# Minibinder variants against a Glycomyces PemK-like, MazF-like toxin

The target is a PemK-like, MazF-like toxin of a type II toxin-antitoxin system from Glycomyces.

Target sequence: MTPAPGQVYRRVERPDSLVVVLSSREDNQRTGWVTVCAYNLTDQVGNLPSAQQLHSIVPAPGYVTWTVHMSVPTSYLRNPIGDVETAALAAARVAMEARFAD

Starting binder: MKKKEFKKEVKKTRKLLEKAKKKGSASILVEALINADKLKDSAPKKEKKEVAKLINALGEEGVSFEEKVELFEKIIKTLEKAFS

The predicted pose of the binder on its target:
Amino acid sequence: MTPAPGQVYRRVERPDSLVVVLSSREDNQRTGWVTVCAYNLTDQVGNLPSAQQLHSIVPAPGYVTWTVHMSVPTSYLRNPIGDVETAALAAARVAMEARFAD
Amino acid sequence: MKKKEFKKEVKKTRKLLEKAKKKGSASILVEALINADKLKDSAPKKEKKEVAKLINALGEEGVSFEEKVELFEKIIKTLEKAFS
């Protein structure tokens, strides 16, 4: 199944690392690549600035860290966990978009 | 969080919104949005649902900066009414 926005995955080479998909299913399918940002569980939130984090109680309590992102091949993502709250996804996408608004 | 602290943070968020409007700044609007998203989790259930709905609308494709500001006005008004 092609990754879709809001879905949380483990990374193949870093299985203790979670990411949330930002890019559209259509683009992910067309290109074979996905843009993701870090999803840090509540007990793993270190010294990251709160201004860079969006809380989600699902799929497990954590934070979408919209400033920590990358694009990877679809095959890099394994073990779908579930979806973040839609408001957290929406806010993360708005924040990412604004980074390119100049 | 405590009710007094919540109201203080809502006032701070309103100031950020006004600054974003004056400057036409998407990045300041994002700062306000992150604050509002956090605050909704401390709001009563009714206001939390309304703010989440408005954030979802703000994040839809093709929503202009001006439209985002209009939606954010509704967000901040909802938070200002919380606990009243």

All structures and binding effects described here are computed predictions, not experimental measurements.

## 1. K40M/D41Y

In binder helix 2, K40 grazes target E85 and A87, while D41 hydrogen-bonds to target H55 but lies near the like-charged E85. The variant is a better predicted binder than the starting design and becomes the reference.

Y41 rests against target H55 and I57 and hydrogen-bonds to the H55 backbone and E85, whereas M40 only brushes A87. Binder D37 also gains hydrogen bonds to H55. Relieved repulsion and added aromatic packing probably help, although the mutations are not tested separately.

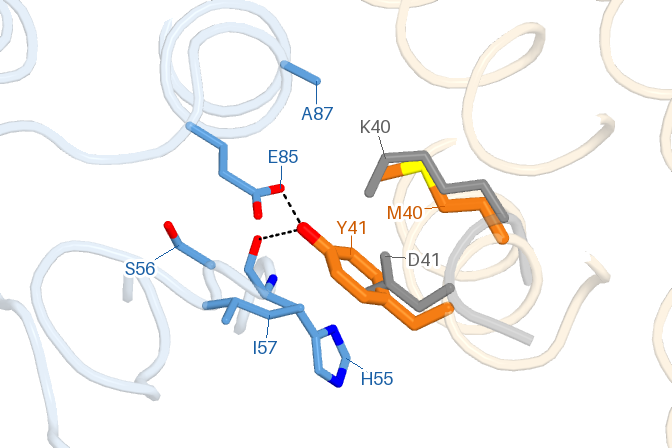
K40M/D41Y near target H55, I57, E85 and A87, with old side chains gray, new ones orange and target residues blue. The close-ups each come from a single predicted structure, whose polar contacts are dashed; the text counts only contacts that most of the models share.

## 2. L33G/D37H

Binder L33, in helix 2, contacts target A91 and V94; D37 meets target L54 and hydrogen-bonds to H55. Predicted binding is much weaker than for the reference, and no reliable complex emerges. Glycine removes a hydrophobic side chain and tends to destabilize helices, while histidine may disrupt the bonds to H55.

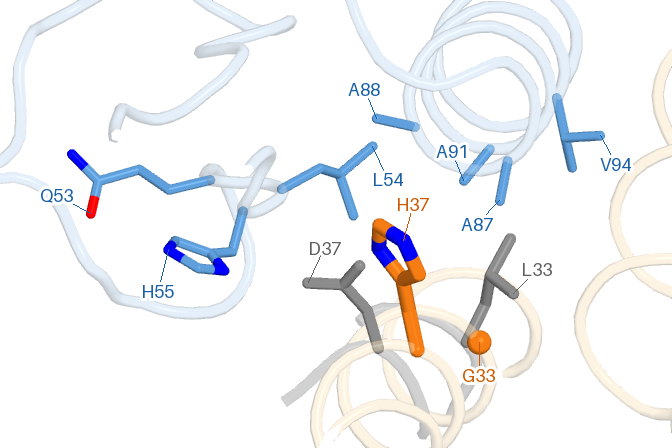
L33G/D37H beside target L54, H55, A91 and V94.

## 3. A26G/L33A

Both mutations shorten helix 2 side chains: A26 touches target A98, and L33 covers target A91 and V94. The variant underperforms severely in silico, with its placement uncertain. Losing nonpolar surface along this target helix is a likely cause.

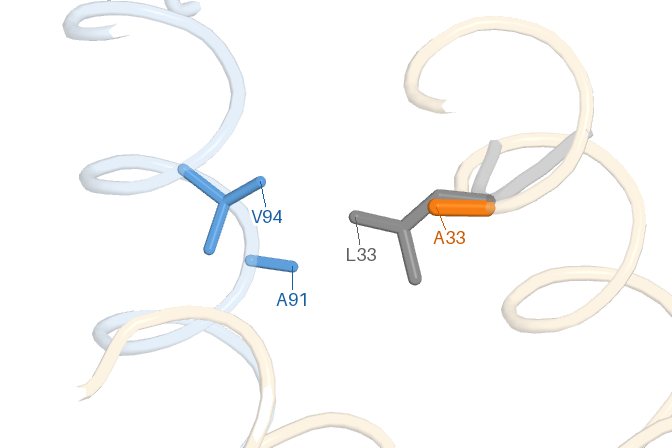
L33A overlaid on the reference pose, with target A91 and V94.

## 4. I55W

I55, in binder helix 3, sits against target A87 and A91. Tryptophan here is expected to reduce affinity sharply, and the variant finds no dependable binding mode. These small alanines let the helices approach closely, which may leave too little room for an indole ring.

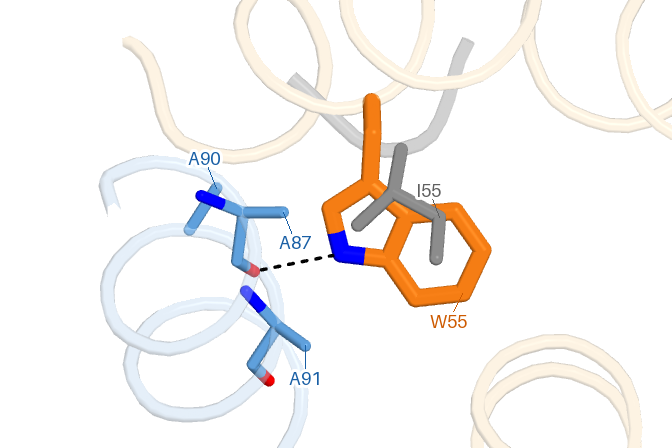
I55W facing target A87, A90 and A91.

## 5. Y41I/K68E

Binder Y41 links target H55, I57 and E85, while K68, in helix 4, contacts target V94 and forms a salt bridge with E97. The variant is far inferior by the score and lacks a credible pose. Isoleucine has no hydroxyl, and glutamate would place a negative charge beside E97; either could account for the loss.

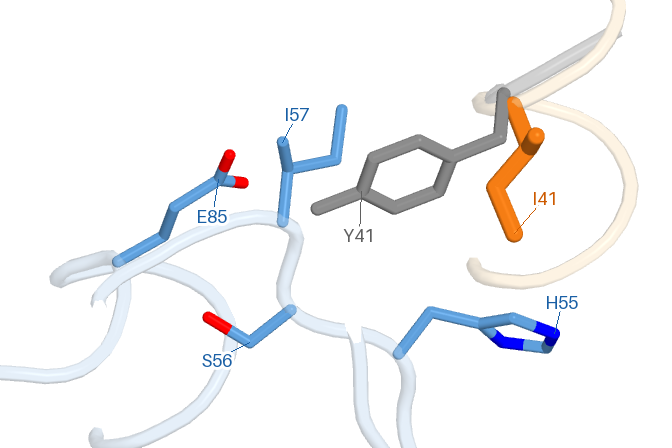
Y41I overlaid on the reference pose, with target H55, S56, I57 and E85.

## 6. L33Q

This mutation makes the binder's contact with target A91 and V94 polar, with little change in size. The result is a much poorer predicted binder that cannot be positioned reliably. With no accompanying mutation, it suggests that this patch needs a hydrophobic partner, since a buried amide would have few groups to bond with.

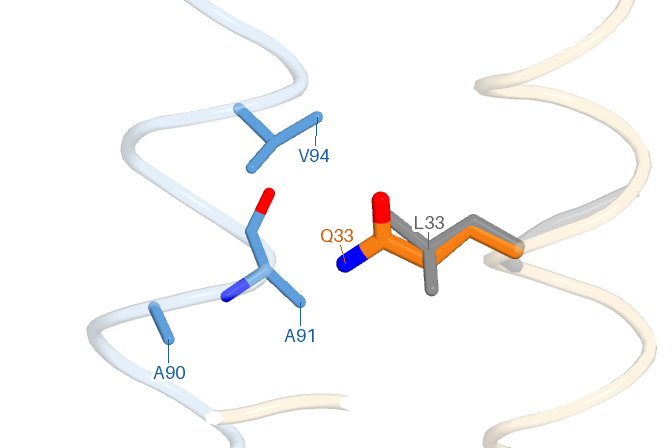
L33Q opposite target A90, A91 and V94.

## 7. I34L/N56R/L58I

Binder I34, in helix 2, contacts target A51 and W66. In helix 3, N56 hydrogen-bonds to target T86 and the A87 backbone, and L58 skims target V94. Predicted binding weakens greatly, leaving no trustworthy complex. Altered branching or the long, charged arginine may spoil the fit, but the cause is unresolved.

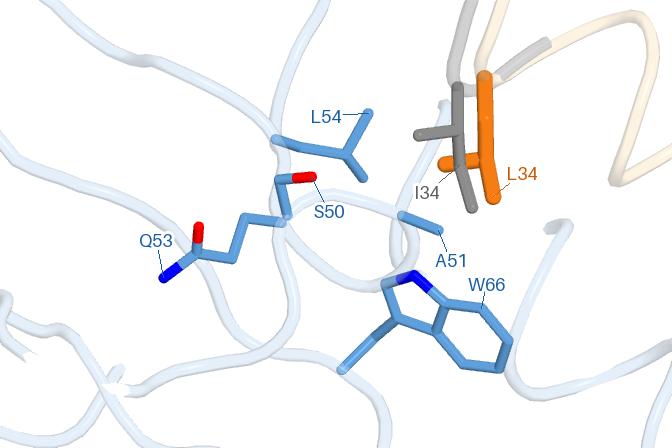
I34L near target A51, L54 and W66.

## 8. K38M/N56Q

K38, in binder helix 2, lies against target H55, and N56 hydrogen-bonds to target T86 and A87. The variant underperforms the reference in silico. M38 makes only glancing contact with H55, while Q56 stays against T86 and A87 without the hydrogen bonds. The likely problem is that interactions are lost with nothing gained in exchange.

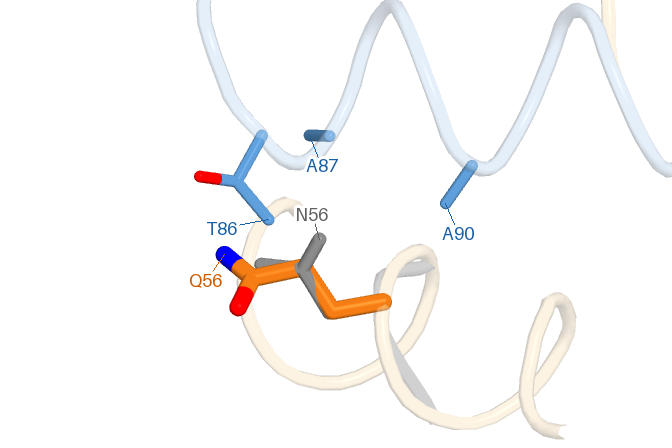
N56Q beside target T86, A87 and A90.

## 9. S27M/D37T/Y41R

Along binder helix 2, S27 grazes target A98, D37 engages target L54 and H55, and Y41 spans target H55, I57 and E85. Together the mutations are expected to reduce affinity.

M27 reaches A98, and R41 hydrogen-bonds to H55 and forms a salt bridge with E85. However, R41 misses I57, T37 retains only L54, and binder K38 and I55 lose contact with target H55 and A91, respectively. The new charge pair apparently does not offset these losses.

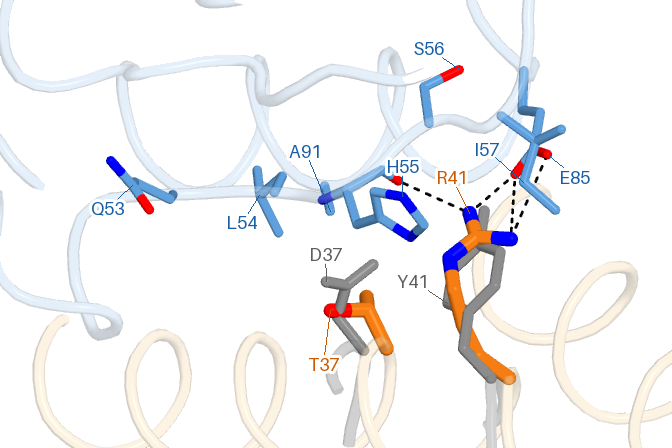
D37T/Y41R around target L54, H55, I57 and E85.

## 10. K38L/K48D

Binder K38 contacts target H55, and K48, in helix 3, lies at the edge of target I57 and E85. The variant is markedly inferior by the score, with no well-defined pose. Aspartate near E85 could be repulsive, though a contribution from L38 cannot be excluded.

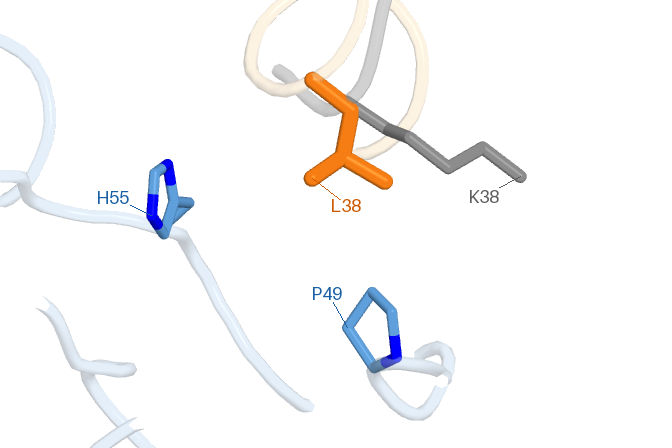
K38L near target P49 and H55.

## 11. K48L

Here binder K48, with its light contacts to target I57 and E85, changes alone. Predicted binding is weaker. L48 has no persistent target contact, and binder Y41 loses its hydrogen bonds to the H55 backbone and E85. The lysine may therefore support the neighboring interface, perhaps by balancing the charge of E85.

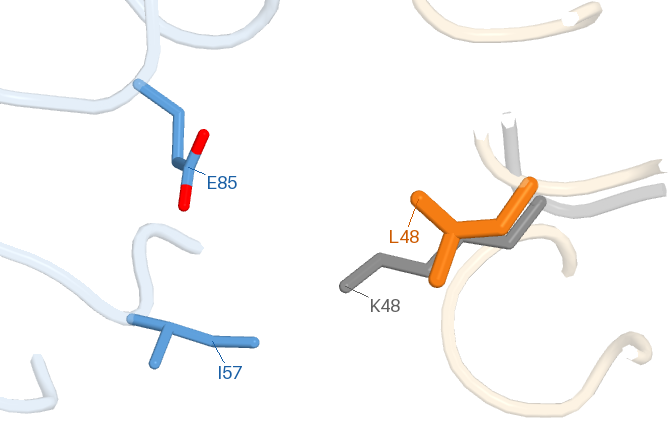
K48L alongside target I57 and E85.

## 12. A52E/I55K

In binder helix 3, A52 brushes target A87, and I55 meets target A87 and A91. This is a far poorer predicted binder, and its docking is uncertain. Both mutations bring long, charged side chains toward an alanine-rich surface that probably cannot compensate for their loss of hydration.

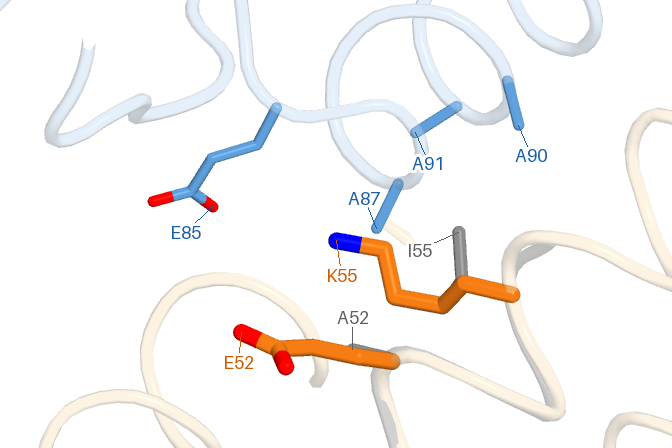
A52E/I55K facing target E85, A87, A90 and A91.

## 13. A32V/Y41D

Binder A32, in helix 2, has no lasting target contact, whereas Y41 engages target H55, I57 and E85. The variant underperforms heavily in silico and yields no reliable complex. Aspartate removes the ring and presumably restores repulsion with E85. The starting design docks with D41, however, so valine, which suits helices less well than alanine, may also contribute.

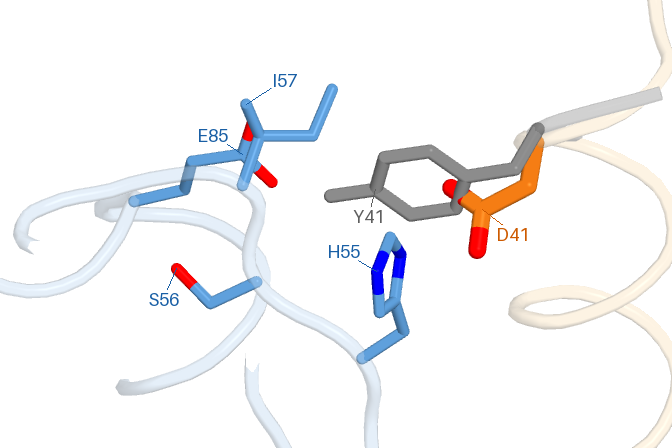
Y41D near target H55, S56, I57 and E85.

## 14. V30L

V30, in binder helix 2, nestles among target W66, V94 and A95. Leucine is expected to reduce affinity substantially. L30 keeps W66 and A95 but trades V94 for A98, suggesting that the longer side chain sits differently in a site that suits valine. The modest contact change does not fully explain the size of the effect.

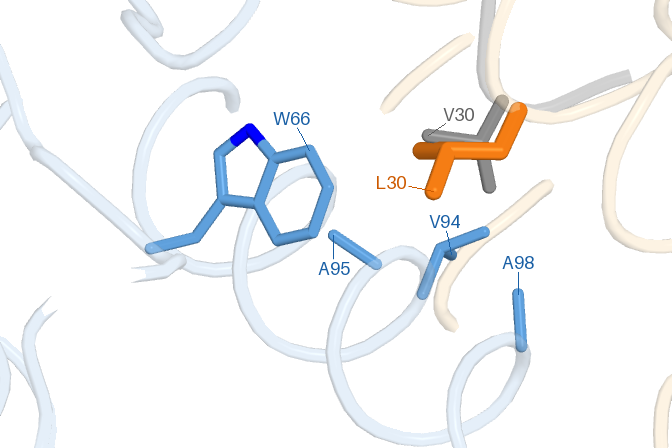
V30L among target W66, V94, A95 and A98.

## 15. D37L

Binder D37 contacts target L54 and hydrogen-bonds to the side chain and backbone of H55. With leucine in its place, predicted binding is stronger, and the variant becomes the reference.

L37 bridges target L54, A87 and A88, while binder I34 gains contact with L54 and M40 settles against A87. Besides the D37 hydrogen bonds, the binder loses the Y41 bond to target E85 and the contacts of K38 with H55 and I55 with A91. Filling this largely nonpolar site with leucine appears to be worth more than keeping a hydrogen-bonded carboxylate there.

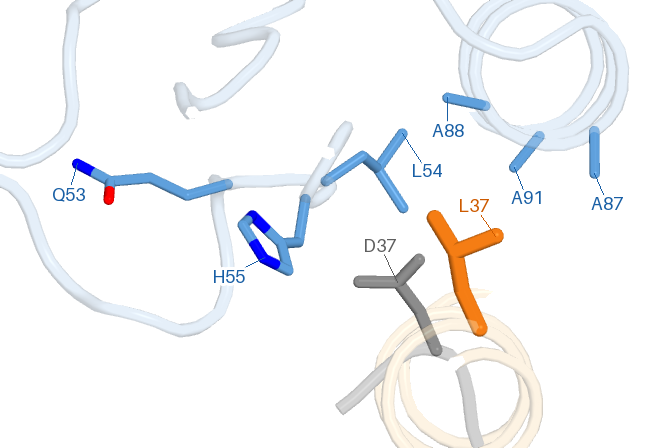
D37L between target L54, H55, A87 and A88.

## 16. Y41H/L58W

Binder Y41 lies across target H55, I57 and E85 and bonds to the H55 backbone; L58 only skims target V94. The variant is far inferior to the new reference by the score and has no convincing pose. Histidine may be too short to replace tyrosine, or tryptophan may crowd the binder's helices.

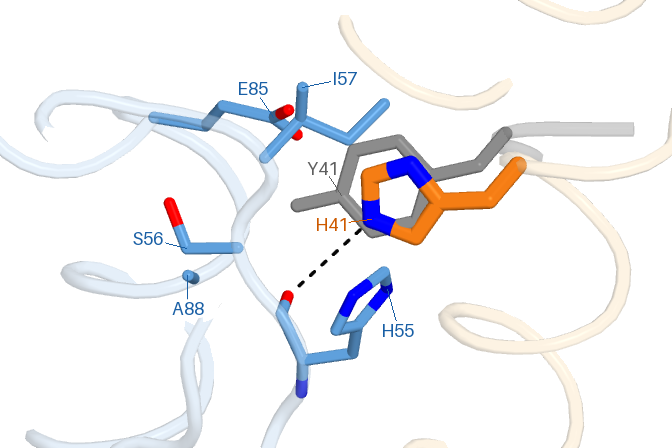
Y41H near target H55, I57, E85 and A88.

## 17. I34A/K38Y/N56E

Binder I34 contacts target A51, L54 and W66, K38 now has no stable partner, and N56 hydrogen-bonds to target T86 and A87. The variant outperforms the reference in silico and replaces it.

Y38 hydrogen-bonds to the backbone of target G46 and N47 and lies against N47, L48, P49 and H55. Binder E9 and E31 gain contact with target L48 and A51, respectively. A34 touches the target only lightly, and E56 keeps T86 without hydrogen bonds. Engagement of the target loop by tyrosine, perhaps given room by alanine, plausibly outweighs these losses, but no mutation is isolated.

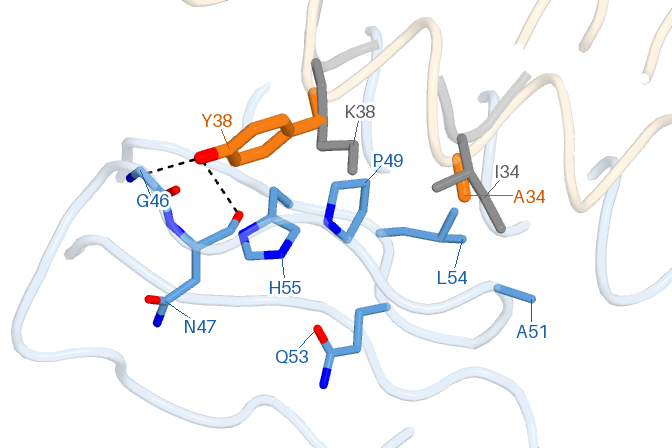
I34A/K38Y beside target G46, N47, P49, A51, L54 and H55.

## 18. L33K/Y41E/E56F

Binder L33 covers target A91 and V94, Y41 contacts target H55, S56, I57 and E85, and E56 touches target T86. Predicted binding is far weaker, with no dependable complex. Lysine on the nonpolar patch and glutamate beside E85 are both plausible causes, and the effect of F56 remains unknown.

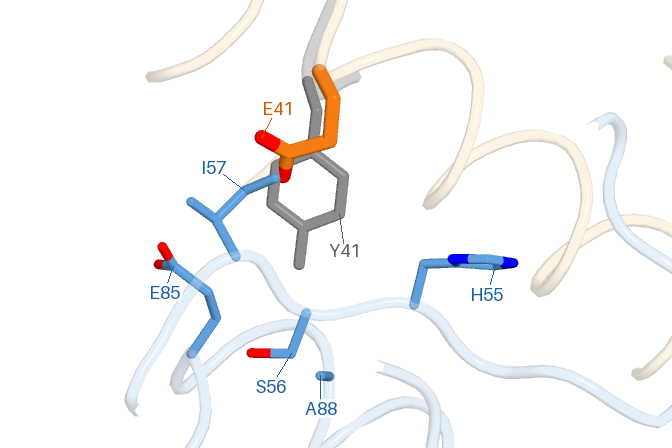
Y41E overlaid on the reference pose, with target H55, I57, E85 and A88.

## 19. L37F

In the reference, binder L37 contacts target L54, H55, A87 and A88. Phenylalanine makes the design a much poorer predicted binder.

F37 keeps all of these except H55, but binder M40 loses target A87, and Y41 loses its packing and backbone bond with H55. New contacts from binder Y41, I55 and E56 to target E85, A91 and A87, respectively, do not appear to compensate. The larger ring probably pushes helix 2 away from H55.

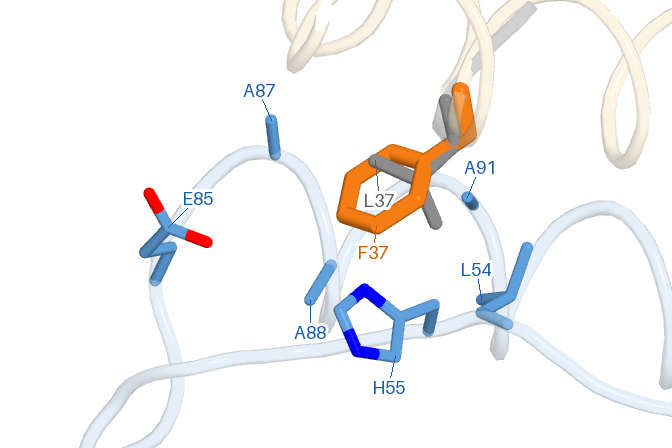
L37F between target L54, H55, A87 and A88.

## Final design and target preferences

Variant 17 is the best design. It carries I34A/D37L/K38Y/K40M/D41Y/N56E, has a confidently modelled interface, and is a far better predicted binder than the starting design.

Final binder: MKKKEFKKEVKKTRKLLEKAKKKGSASILVEALANALYLMYSAPKKEKKEVAKLIEALGEEGVSFEEKVELFEKIIKTLEKAFS

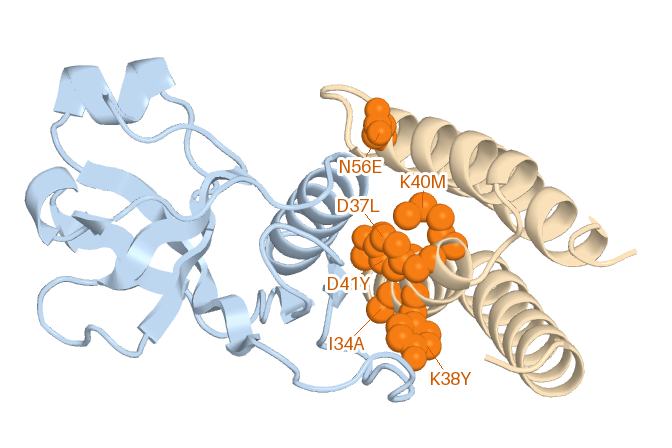
The final complex, with the target pale blue, the binder pale orange and side chains that differ from the start as orange spheres.

The predictions favor closely fitted aliphatic side chains at the center of the interface: binder V30 against target W66, V94 and A95, L33 against A91 and V94, L37 between L54 and A87/A88, and I55 against A87. They also favor tyrosines that combine packing with backbone hydrogen bonds, with binder Y41 at target H55 and Y38 at the G46–P49 loop, although both arrive with other mutations. Lysine appears useful at binder position 48, near target E85, and possibly at 68, which pairs with target E97. The hydrogen bonds of binder D37 and N56 can be given up when packing improves.

The predictions argue against larger side chains at binder positions 30, 37 and 55, and against a polar residue at 33. Combined mutations further caution against shortening L33, placing charge on the alanine-rich target helix, or bringing acidic residues near target E85 and E97.